# Substitutions in a minibinder against a DUF1018 domain-containing protein

Target, a DUF1018 domain-containing protein: MNTAQITKVRTLLSKAGFDEKEKKVFVKQLTGGRTDSLKAMNYQETQEIIQQLEGMVGQAATPLKKPGDDMRNKILSRAHEMHWELLSGKVDMERVNNWCIRYSGKNKPLNQFTVDELPTLVTQFERAYQSFLNGI

Starting binder: QKIQYIPKLSERKDGEESVRFFLFVGNKTYQAEMTADGEVYYSPELLESNLDLKEVKKDFAIAYRRFIELLQ

Predicted structure:
Amino acid sequence: MNTAQITKVRTLLSKAGFDEKEKKVFVKQLTGGRTDSLKAMNYQETQEIIQQLEGMVGQAATPLKKPGDDMRNKILSRAHEMHWELLSGKVDMERVNNWCIRYSGKNKPLNQFTVDELPTLVTQFERAYQSFLNGI
Amino acid sequence: QKIQYIPKLSERKDGEESVRFFLFVGNKTYQAEMTADGEVYYSPELLESNLDLKEVKKDFAIAYRRFIELLQ
């Protein structure tokens, strides 16, 4: 890796938020344990680290979710609309979880529902939401 | 063929420490994040992928421990 490439890679590392320890781990992993030094990287390793770092910088703000979170968030959104909220404005999770325990038929809180169980739970909660709307 | 897992220290919105993984599979890049309790969070692209998330989660657990050891 020449001096111009080192400058480019260090700029990308900084943009991606790598500190020096993390950089050494990354370089060591990419070189198969051979080196932790940018200067010691060969042509192919240099092209690879640049390509990977450019991909990382382009994706820095990607939101991450666990399986089923879209369905859980739909339930929480409906709870907000029914004013199941703490004084802080956050969802009253105790109330949501009590509903899941008492009325879902599964006797467990929202976060314990599996991806396979969540579609039915969403349908059940949507019915509760529709009943709330009709009671206005 | 083989998935490259590039780890980086990160944190959740609430400040909980985590490790973010960048996965390079051919020309595609995916992301995941793992907390110390073993909970894993996935990018939308990874959730919609053809990858076996059960196997990928096992790889994350191994990569997480290895990365933390290397940072010591």
């Amino acid at each position: 890796m020449n001096t111009a490439q080192i400058t480019k890679v260090r700029t990308l590392l900084s943009k991606a938020g790598f500190d020096e320890k993390e950089k050494k781990v990354f370089v060591k992993q990419l070189t198969g344990g051979r080196t932790d030094s940018l200067k010691a990287m060969n042509y192919q390793e240099t092209q690879e680290i640049i390509q990977q770092l450019e991909g990382m910088v382009g994706q820095a703000a990607t939101p991450l979710k666990k399986p089923g979170d879209d369905m859980r968030n739909k339930i929480l959104s409906r709870a907000h609309e029914m004013h199941w909220e703490l004084l802080s404005g956050k969802v009253d999770m105790e109330r949501v979880n009590n509903w899941c325990i008492r009325y879902s038929g599964k006797n467990k809180p929202l976060n314990q529902f599996t991806v396979d169980e969540l579609p039915t739970l969403v349908t059940q909660f949507e019915r509760a939401y529709q009943s709330f709307l009709n009671g206005i | 063929q083989k998935i490259q897992y590039i780890p980086k220290l990160s944190e959740r919105k609430d400040g909980e420490e985590s490790v973010r993984f960048f996965l390079f599979v051919g020309n595609k890049t995916y992301q995941a994040e793992m907390t110390a309790d073993g909970e894993v969070y996935y990018s939308p692209e990874l959730l919609e992928s053809n990858l076996d998330l059960k196997e990928v989660k096992k790889d994350f657990a191994i990569a997480y421990r290895r990365f933390i050891e290397l940072l010591q």

Every structure described here, and every rise, fall or tie in binding, was computed rather than measured.

Design 1. As a result of F22Y and L47M, predicted affinity was neither gained nor lost. On the binder's second strand, Tyr22 rested against target Met56 just as phenylalanine had. In the first helix, Met47 kept leucine's contact with target Pro67 and also reached Lys65 and Lys66. The wider contact brought no evident benefit, and the starting binder remained the running best.

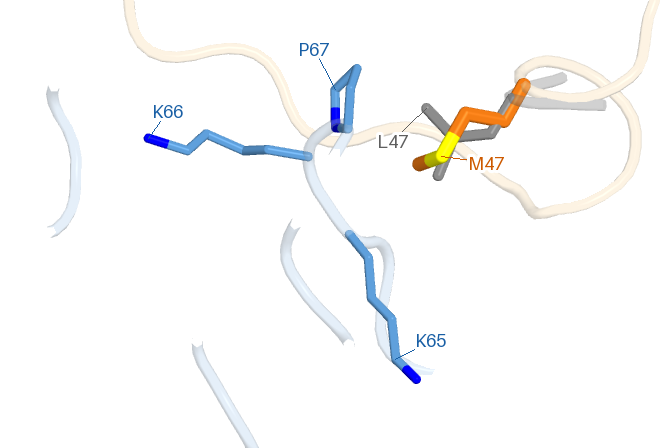
L47M, with the old side chain in gray, the new one in orange, and target Lys65, Lys66 and Pro67 in blue. In every panel, a dashed line is a polar contact in that particular model; the text counts only contacts that most of the models share.

Design 2. The effect of F22Y, Q31A and K58R on predicted binding was positive. Ala31, on the third strand, gave up glutamine's hydrogen bond to target Gln59, while binder Tyr22 now lay against Gln59 as well as Met56. Binder Arg20 gained a hydrogen bond to the Gln59 backbone, and position 58 made no lasting contact before or after. Shortening residue 31 may have let its neighbors close around Gln59. All three substitutions were carried forward.

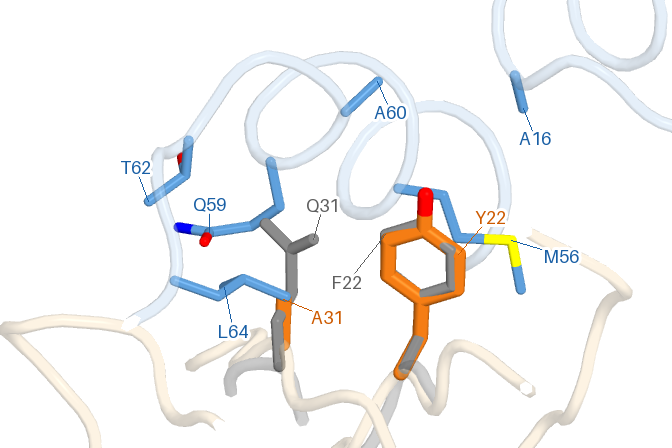
F22Y and Q31A near target Met56, Gln59, Ala60 and Leu64.

Design 3. With L47H and F67I included, the binder was predicted to underperform the running best. Leu47 had leaned on target Lys65 and Pro67, whereas the more polar histidine found no stable partner. In the second helix, Ile67 preserved the contact with target Val25. Binder Glu33 and Tyr41 also lost target Leu64, suggesting a weaker hold on that loop.

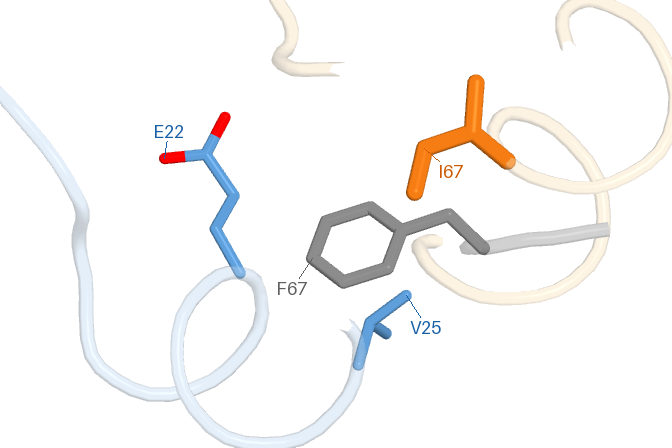
F67I beside target Glu22 and Val25.

Design 4. Modelling suggested that Y5F, T29V and E45A did little to recognition of the target, and they were not kept. Binder residue 5 bonded to target Gln29 through its backbone, which needed no tyrosine hydroxyl. Val29 still covered target Gly55 and Gln59, though a backbone hydrogen bond to the latter disappeared. Binder Glu45 had only grazed the target, so alanine probably had little to lose.

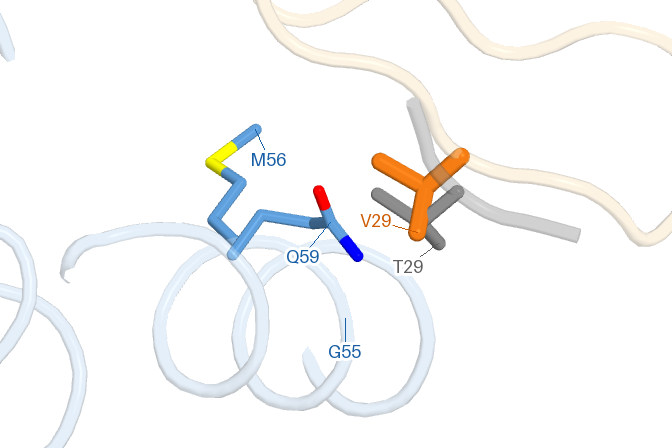
T29V with target Gly55, Met56 and Gln59.

Design 5. Y22F and E33R, compared with the running best, produced looser predicted binding. Phe22 still met target Met56 and Gln59, but Arg33, on the third strand, largely lost glutamate's contact with target Leu64. The missing hydroxyl or the charge reversal near a lysine-bearing target loop could have been responsible.

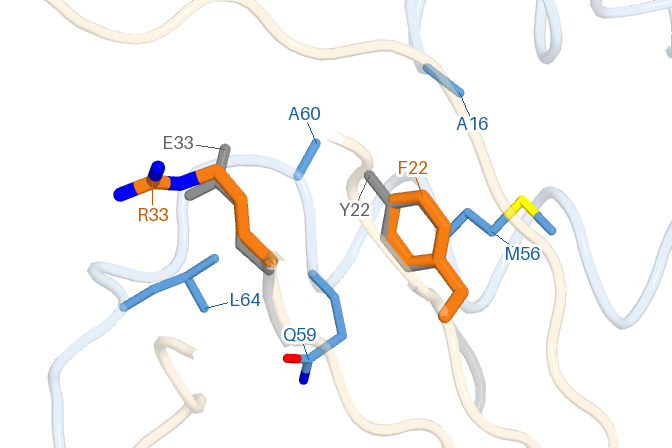
Y22F and E33R near target Met56, Gln59 and Leu64.

Design 6. As a result of A32I and L71N, much predicted affinity was lost. Near the binder's C-terminus, Asn71 hydrogen-bonded to target Lys21 but lacked leucine's packing against it, and binder Phe67 came away from target Val25. Residue 32, on the third strand, only brushed target Leu64 in either form, so any harm from its added bulk may have arisen within the binder's fold.

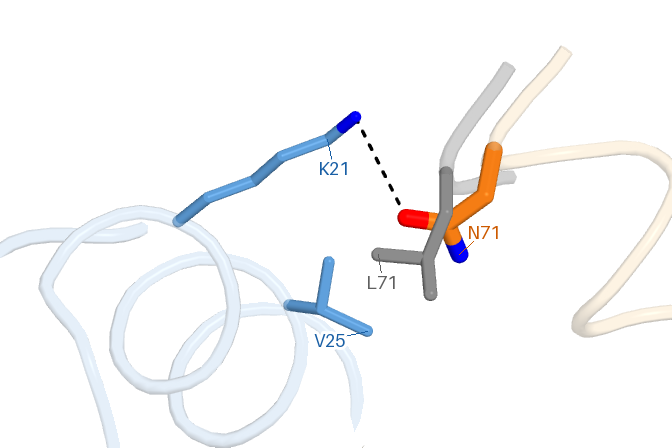
L71N beside target Lys21 and Val25.

Design 7. The effect of E39V and L71R on computed binding was negative. On the fourth strand, Val39 touched target Lys66 but could not replace glutamate's salt bridge to it. Arg71 retained the backbone hydrogen bond to target Lys21 without leucine's packing, and binder Phe67 again left target Val25. Both the ionic and the nonpolar losses plausibly contributed.

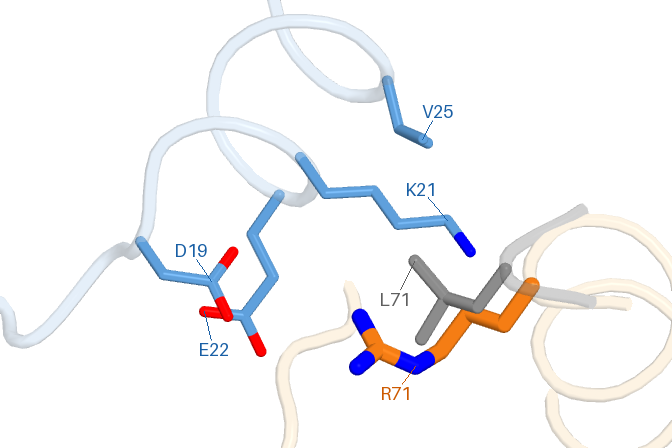
L71R with target Asp19, Lys21, Glu22 and Val25.

Design 8. With R20M and Y30A included, the binder was expected to track the running best closely. Met20, on the second strand, stayed against target Leu64 but could not make arginine's hydrogen bonds to the backbone of Gln59 and Thr62. Binder residue 30 hardly met the target either way. New contacts from binder Ala31 and Pro44 may have compensated. Neither substitution was retained.

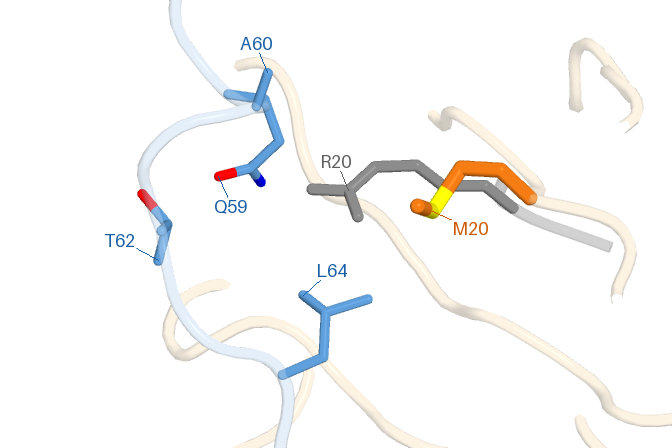
R20M near target Gln59, Ala60, Thr62 and Leu64.

Design 9. Modelling suggested that Y22W and V40M hindered recognition of the target. Trp22 still contacted target Met56 and Gln59, but binder Arg20 lost its bond to the Gln59 backbone, perhaps displaced by the larger ring. On the fourth strand, Met40 remained, like valine, at the fringe of target Lys66 and Pro67.

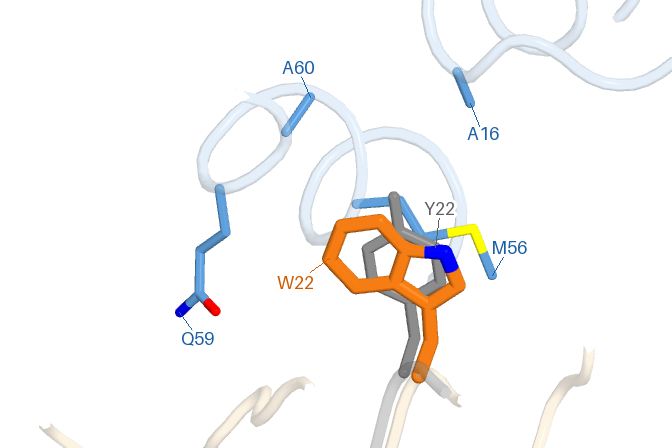
Y22W with target Ala16, Met56, Gln59 and Ala60.

Design 10. R12K, E39L and V40L, compared with the running best, produced much looser predicted binding. Leu39 forfeited the salt bridge to target Lys66 and made no lasting contact in its place. Lys12 lost arginine's faint touch on target Leu64, and binder residue 40 stayed peripheral. The missing charge pair was the clearest change, though it may not explain so large a drop.

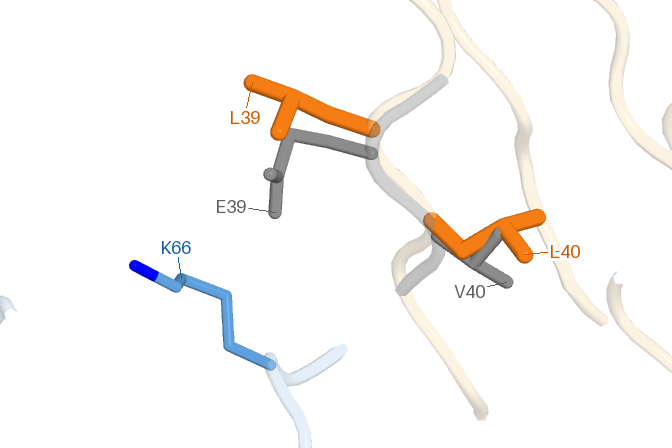
V40L and E39L near target Lys66.

Design 11. As a result of P44D and L47M, predicted affinity was gained. In the first helix, Pro44 had only skimmed the target, whereas Asp44 formed a salt bridge with target Lys65, despite the nearby like charge of target Asp70. Met47 lay against target Pro67, and binder Arg12 and Arg20 gained hydrogen bonds to the target backbone at Leu64 and Ala60, respectively. Since L47M had been part of a tie in design 1, the aspartate seemed the likelier cause. Both substitutions joined the running best.

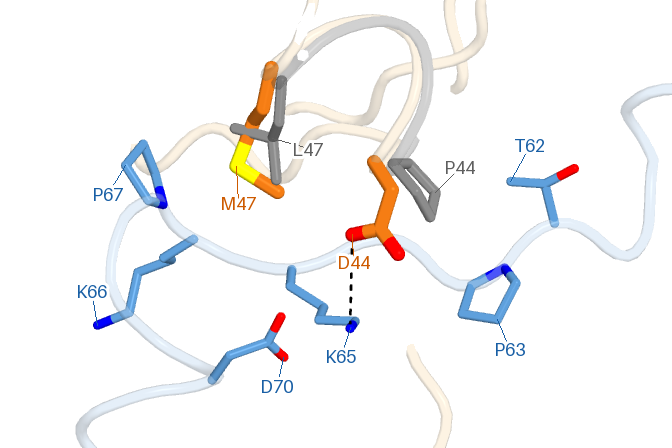
L47M and P44D with target Thr62, Lys65, Pro67 and Asp70.

Design 12. The effect of Q4N and L71Y on predicted binding was neutral, and neither was kept. On the first strand, the shorter Asn4 hydrogen-bonded to target Gln29 instead of Glu48 and Gln52. Tyr71 spread across target Asp19, Lys21 and Glu22, exchanging the backbone bond to Lys21 for a hydrogen bond to Asp19. The trades apparently balanced.

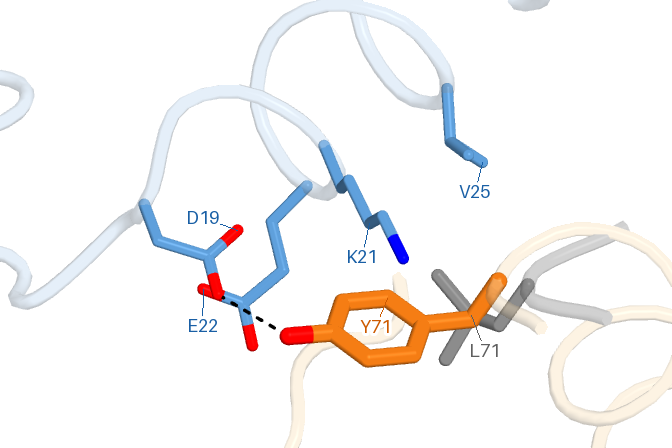
L71Y beside target Asp19, Lys21, Glu22 and Val25.

Design 13. With P7T, F24Y and D44P included, the binder was predicted to fall far below the running best. Restoring Pro44 removed the salt bridge to target Lys65. Tyr24 added a hydrogen bond to the backbone of target Gln52, while binder residue 7 remained marginal. Binder Tyr5 lost its bond to target Gln29, as did Arg20 to target Ala60 and Thr62, so the disturbance appeared to spread beyond the substituted sites.

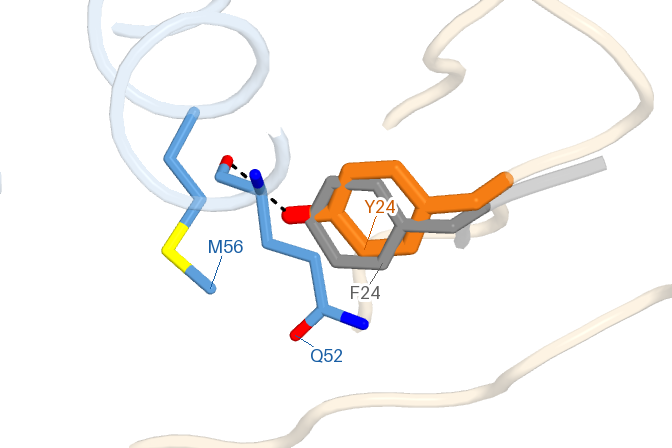
F24Y with target Gln52 and Met56.

Design 14. Modelling suggested that I6T, K8P and L9F, all on the first strand, greatly hindered recognition. The smaller, polar Thr6 kept target Met56 but lost Phe26. Pro8 gave up lysine's contacts, including a hydrogen bond to the target Gly17 backbone and a salt bridge to Glu22. Phe9 touched target Phe18 and Glu22 but lost the backbone bond to the latter. The binder also shifted on the target, possibly because proline, which lacks a backbone NH, suits strands poorly.

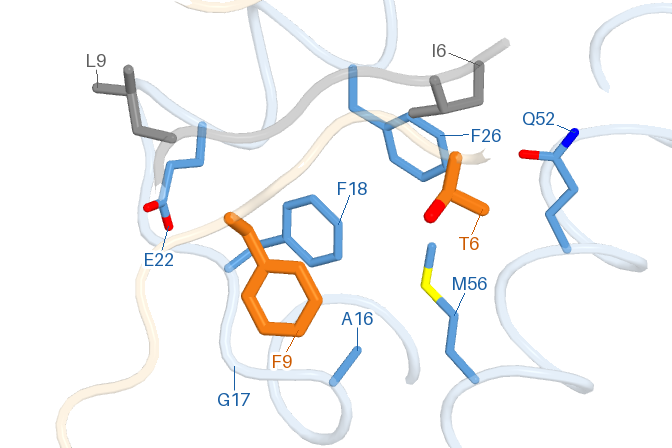
I6T and L9F near target Phe18, Glu22, Phe26 and Met56.

Design 15. Y22F, E39D and F67M, compared with the running best, produced looser computed binding. Phe22 kept tyrosine's partners, while Met67 moved from target Val25 to Glu22. Asp39 formed a salt bridge with target Lys66, which binder Glu39 by now scarcely reached, but binder Asp44 lost its bridge to Lys65. Binder Arg12 and Arg20 also shed bonds to the target backbone, and these losses may have outweighed the new pairing.

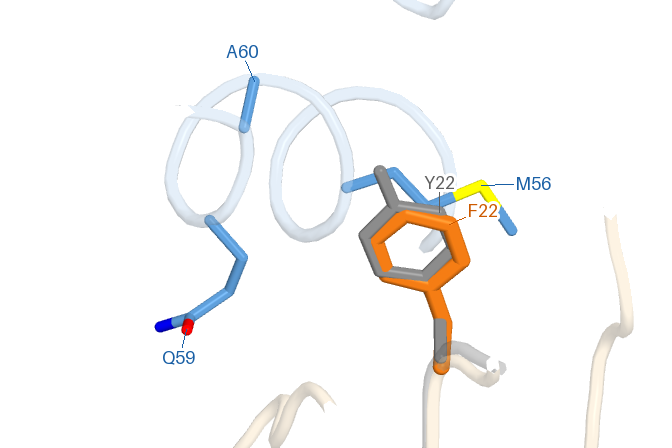
Y22F beside target Met56, Gln59 and Ala60.

Design 16. As a result of I6L and Y42F, predicted affinity was lost. Leu6 added target Phe18 to isoleucine's partners, Phe26 and Met56. On the fourth strand, Phe42 preserved both the backbone pairing with target Lys65 and the contact with Pro67. These local contacts did not explain the decline, although binder Arg20 lost its bonds to target Ala60 and Thr62.

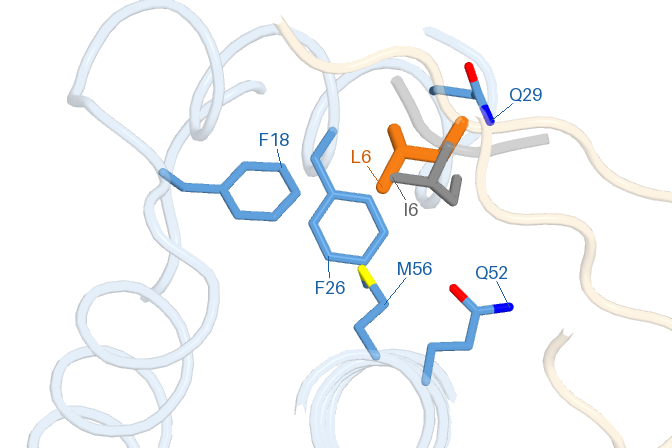
I6L with target Phe18, Phe26 and Met56.

Design 17. The effect of R12H and A32L on predicted binding was strongly negative. On the first strand, the shorter His12 lost arginine's hydrogen bond to the backbone of target Leu64. Leu32 had as little target contact as alanine, which again suggested that bulk here strained the binder itself.

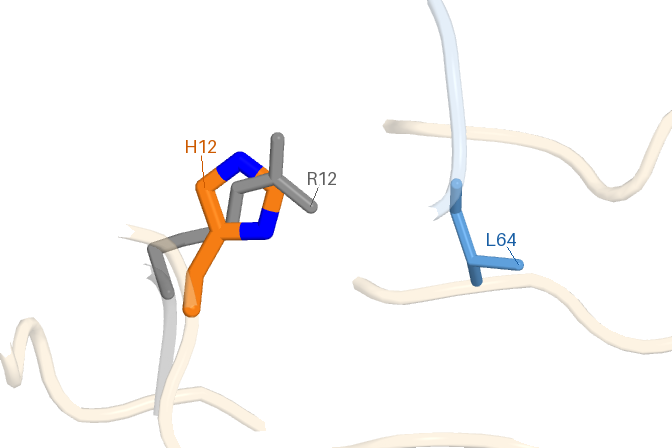
R12H near target Leu64.

Design 18. With A32Y and L71R included, the binder was expected to underperform the running best by a wide margin. Arg71 again kept the backbone bond to target Lys21 without the packing, and binder Leu70 slipped off target Val25. Tyr32 remained almost clear of the target. Every design enlarging Ala32 had fared far worse, though always alongside another substitution.

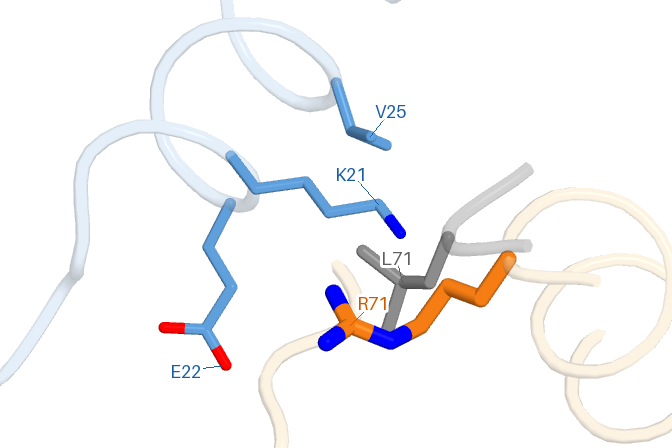
L71R beside target Lys21, Glu22 and Val25.

Design 19. Modelling suggested that F24I and V40A enhanced recognition of the target. On the second strand, Ile24 held target Gln52 but released Met56, while Ala40, like valine, made little contact. Elsewhere, binder Ile6, Tyr22 and Thr29 gained contacts with target Phe18, Ala60 and Met56, respectively. The smaller side chains may have let the sheet settle more snugly, despite lost hydrogen bonds to target Glu48 and Thr62. Both substitutions were kept.

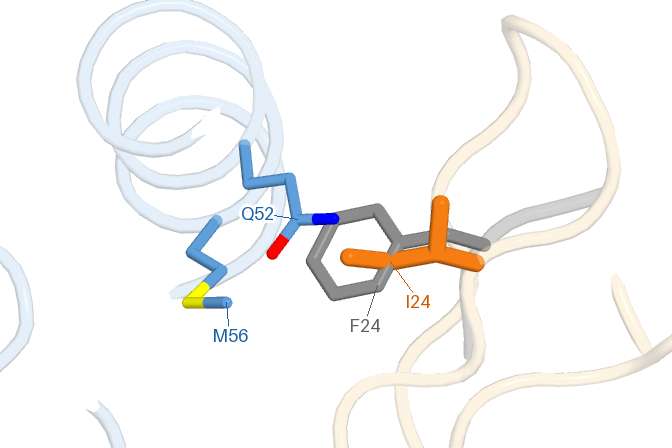
F24I with target Gln52 and Met56.

Design 19 was the best overall, and was predicted to bind far better than the starting binder. It carried F22Y, F24I, Q31A, V40A, P44D, L47M and K58R.

Final binder: QKIQYIPKLSERKDGEESVRFYLIVGNKTYAAEMTADGEAYYSDELMESNLDLKEVKRDFAIAYRRFIELLQ

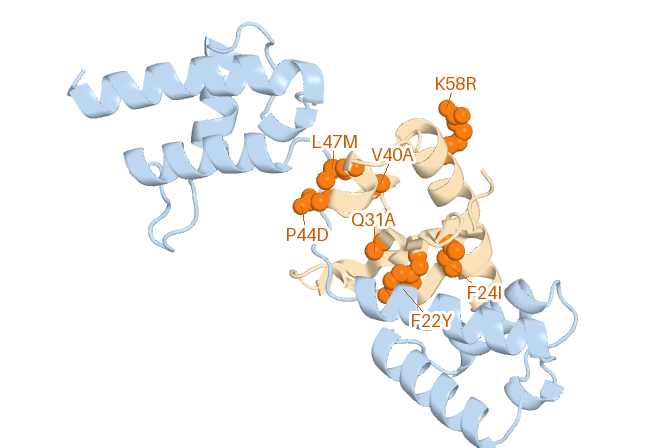
The final complex, with the target in pale blue, the binder in pale orange, and side chains that differ from the start as orange spheres.

The predictions favored a binder that covered the target's nonpolar patches while gripping its loop from Ala61 to Pro67. Binder Ile6 sat against target Phe18, Phe26 and Met56, and binder Tyr22, accompanied by a small Ala31, covered target Met56, Gln59 and Ala60. Nonpolar side chains also suited binder position 24 against target Gln52, 47 against Pro67, and 67 and 70 against Val25. At binder position 71, leucine or tyrosine could lie against target Lys21.

The favored polar contacts were an aspartate at binder position 44 paired with target Lys65, and long hydrogen-bond donors at 8, 12 and 20 reaching the target backbone, although methionine was tolerated at 20. The binder's own backbone supplied hydrogen bonds at 5, 9 and 42.

The predictions disfavored designs with bulk at binder positions 32 or 40, proline at 8, histidine at 47, asparagine or arginine at 71, or replacements for Ile6, Arg12, Tyr22, Glu39 or Phe67. Because substitutions always came in groups, each of these preferences remained an inference.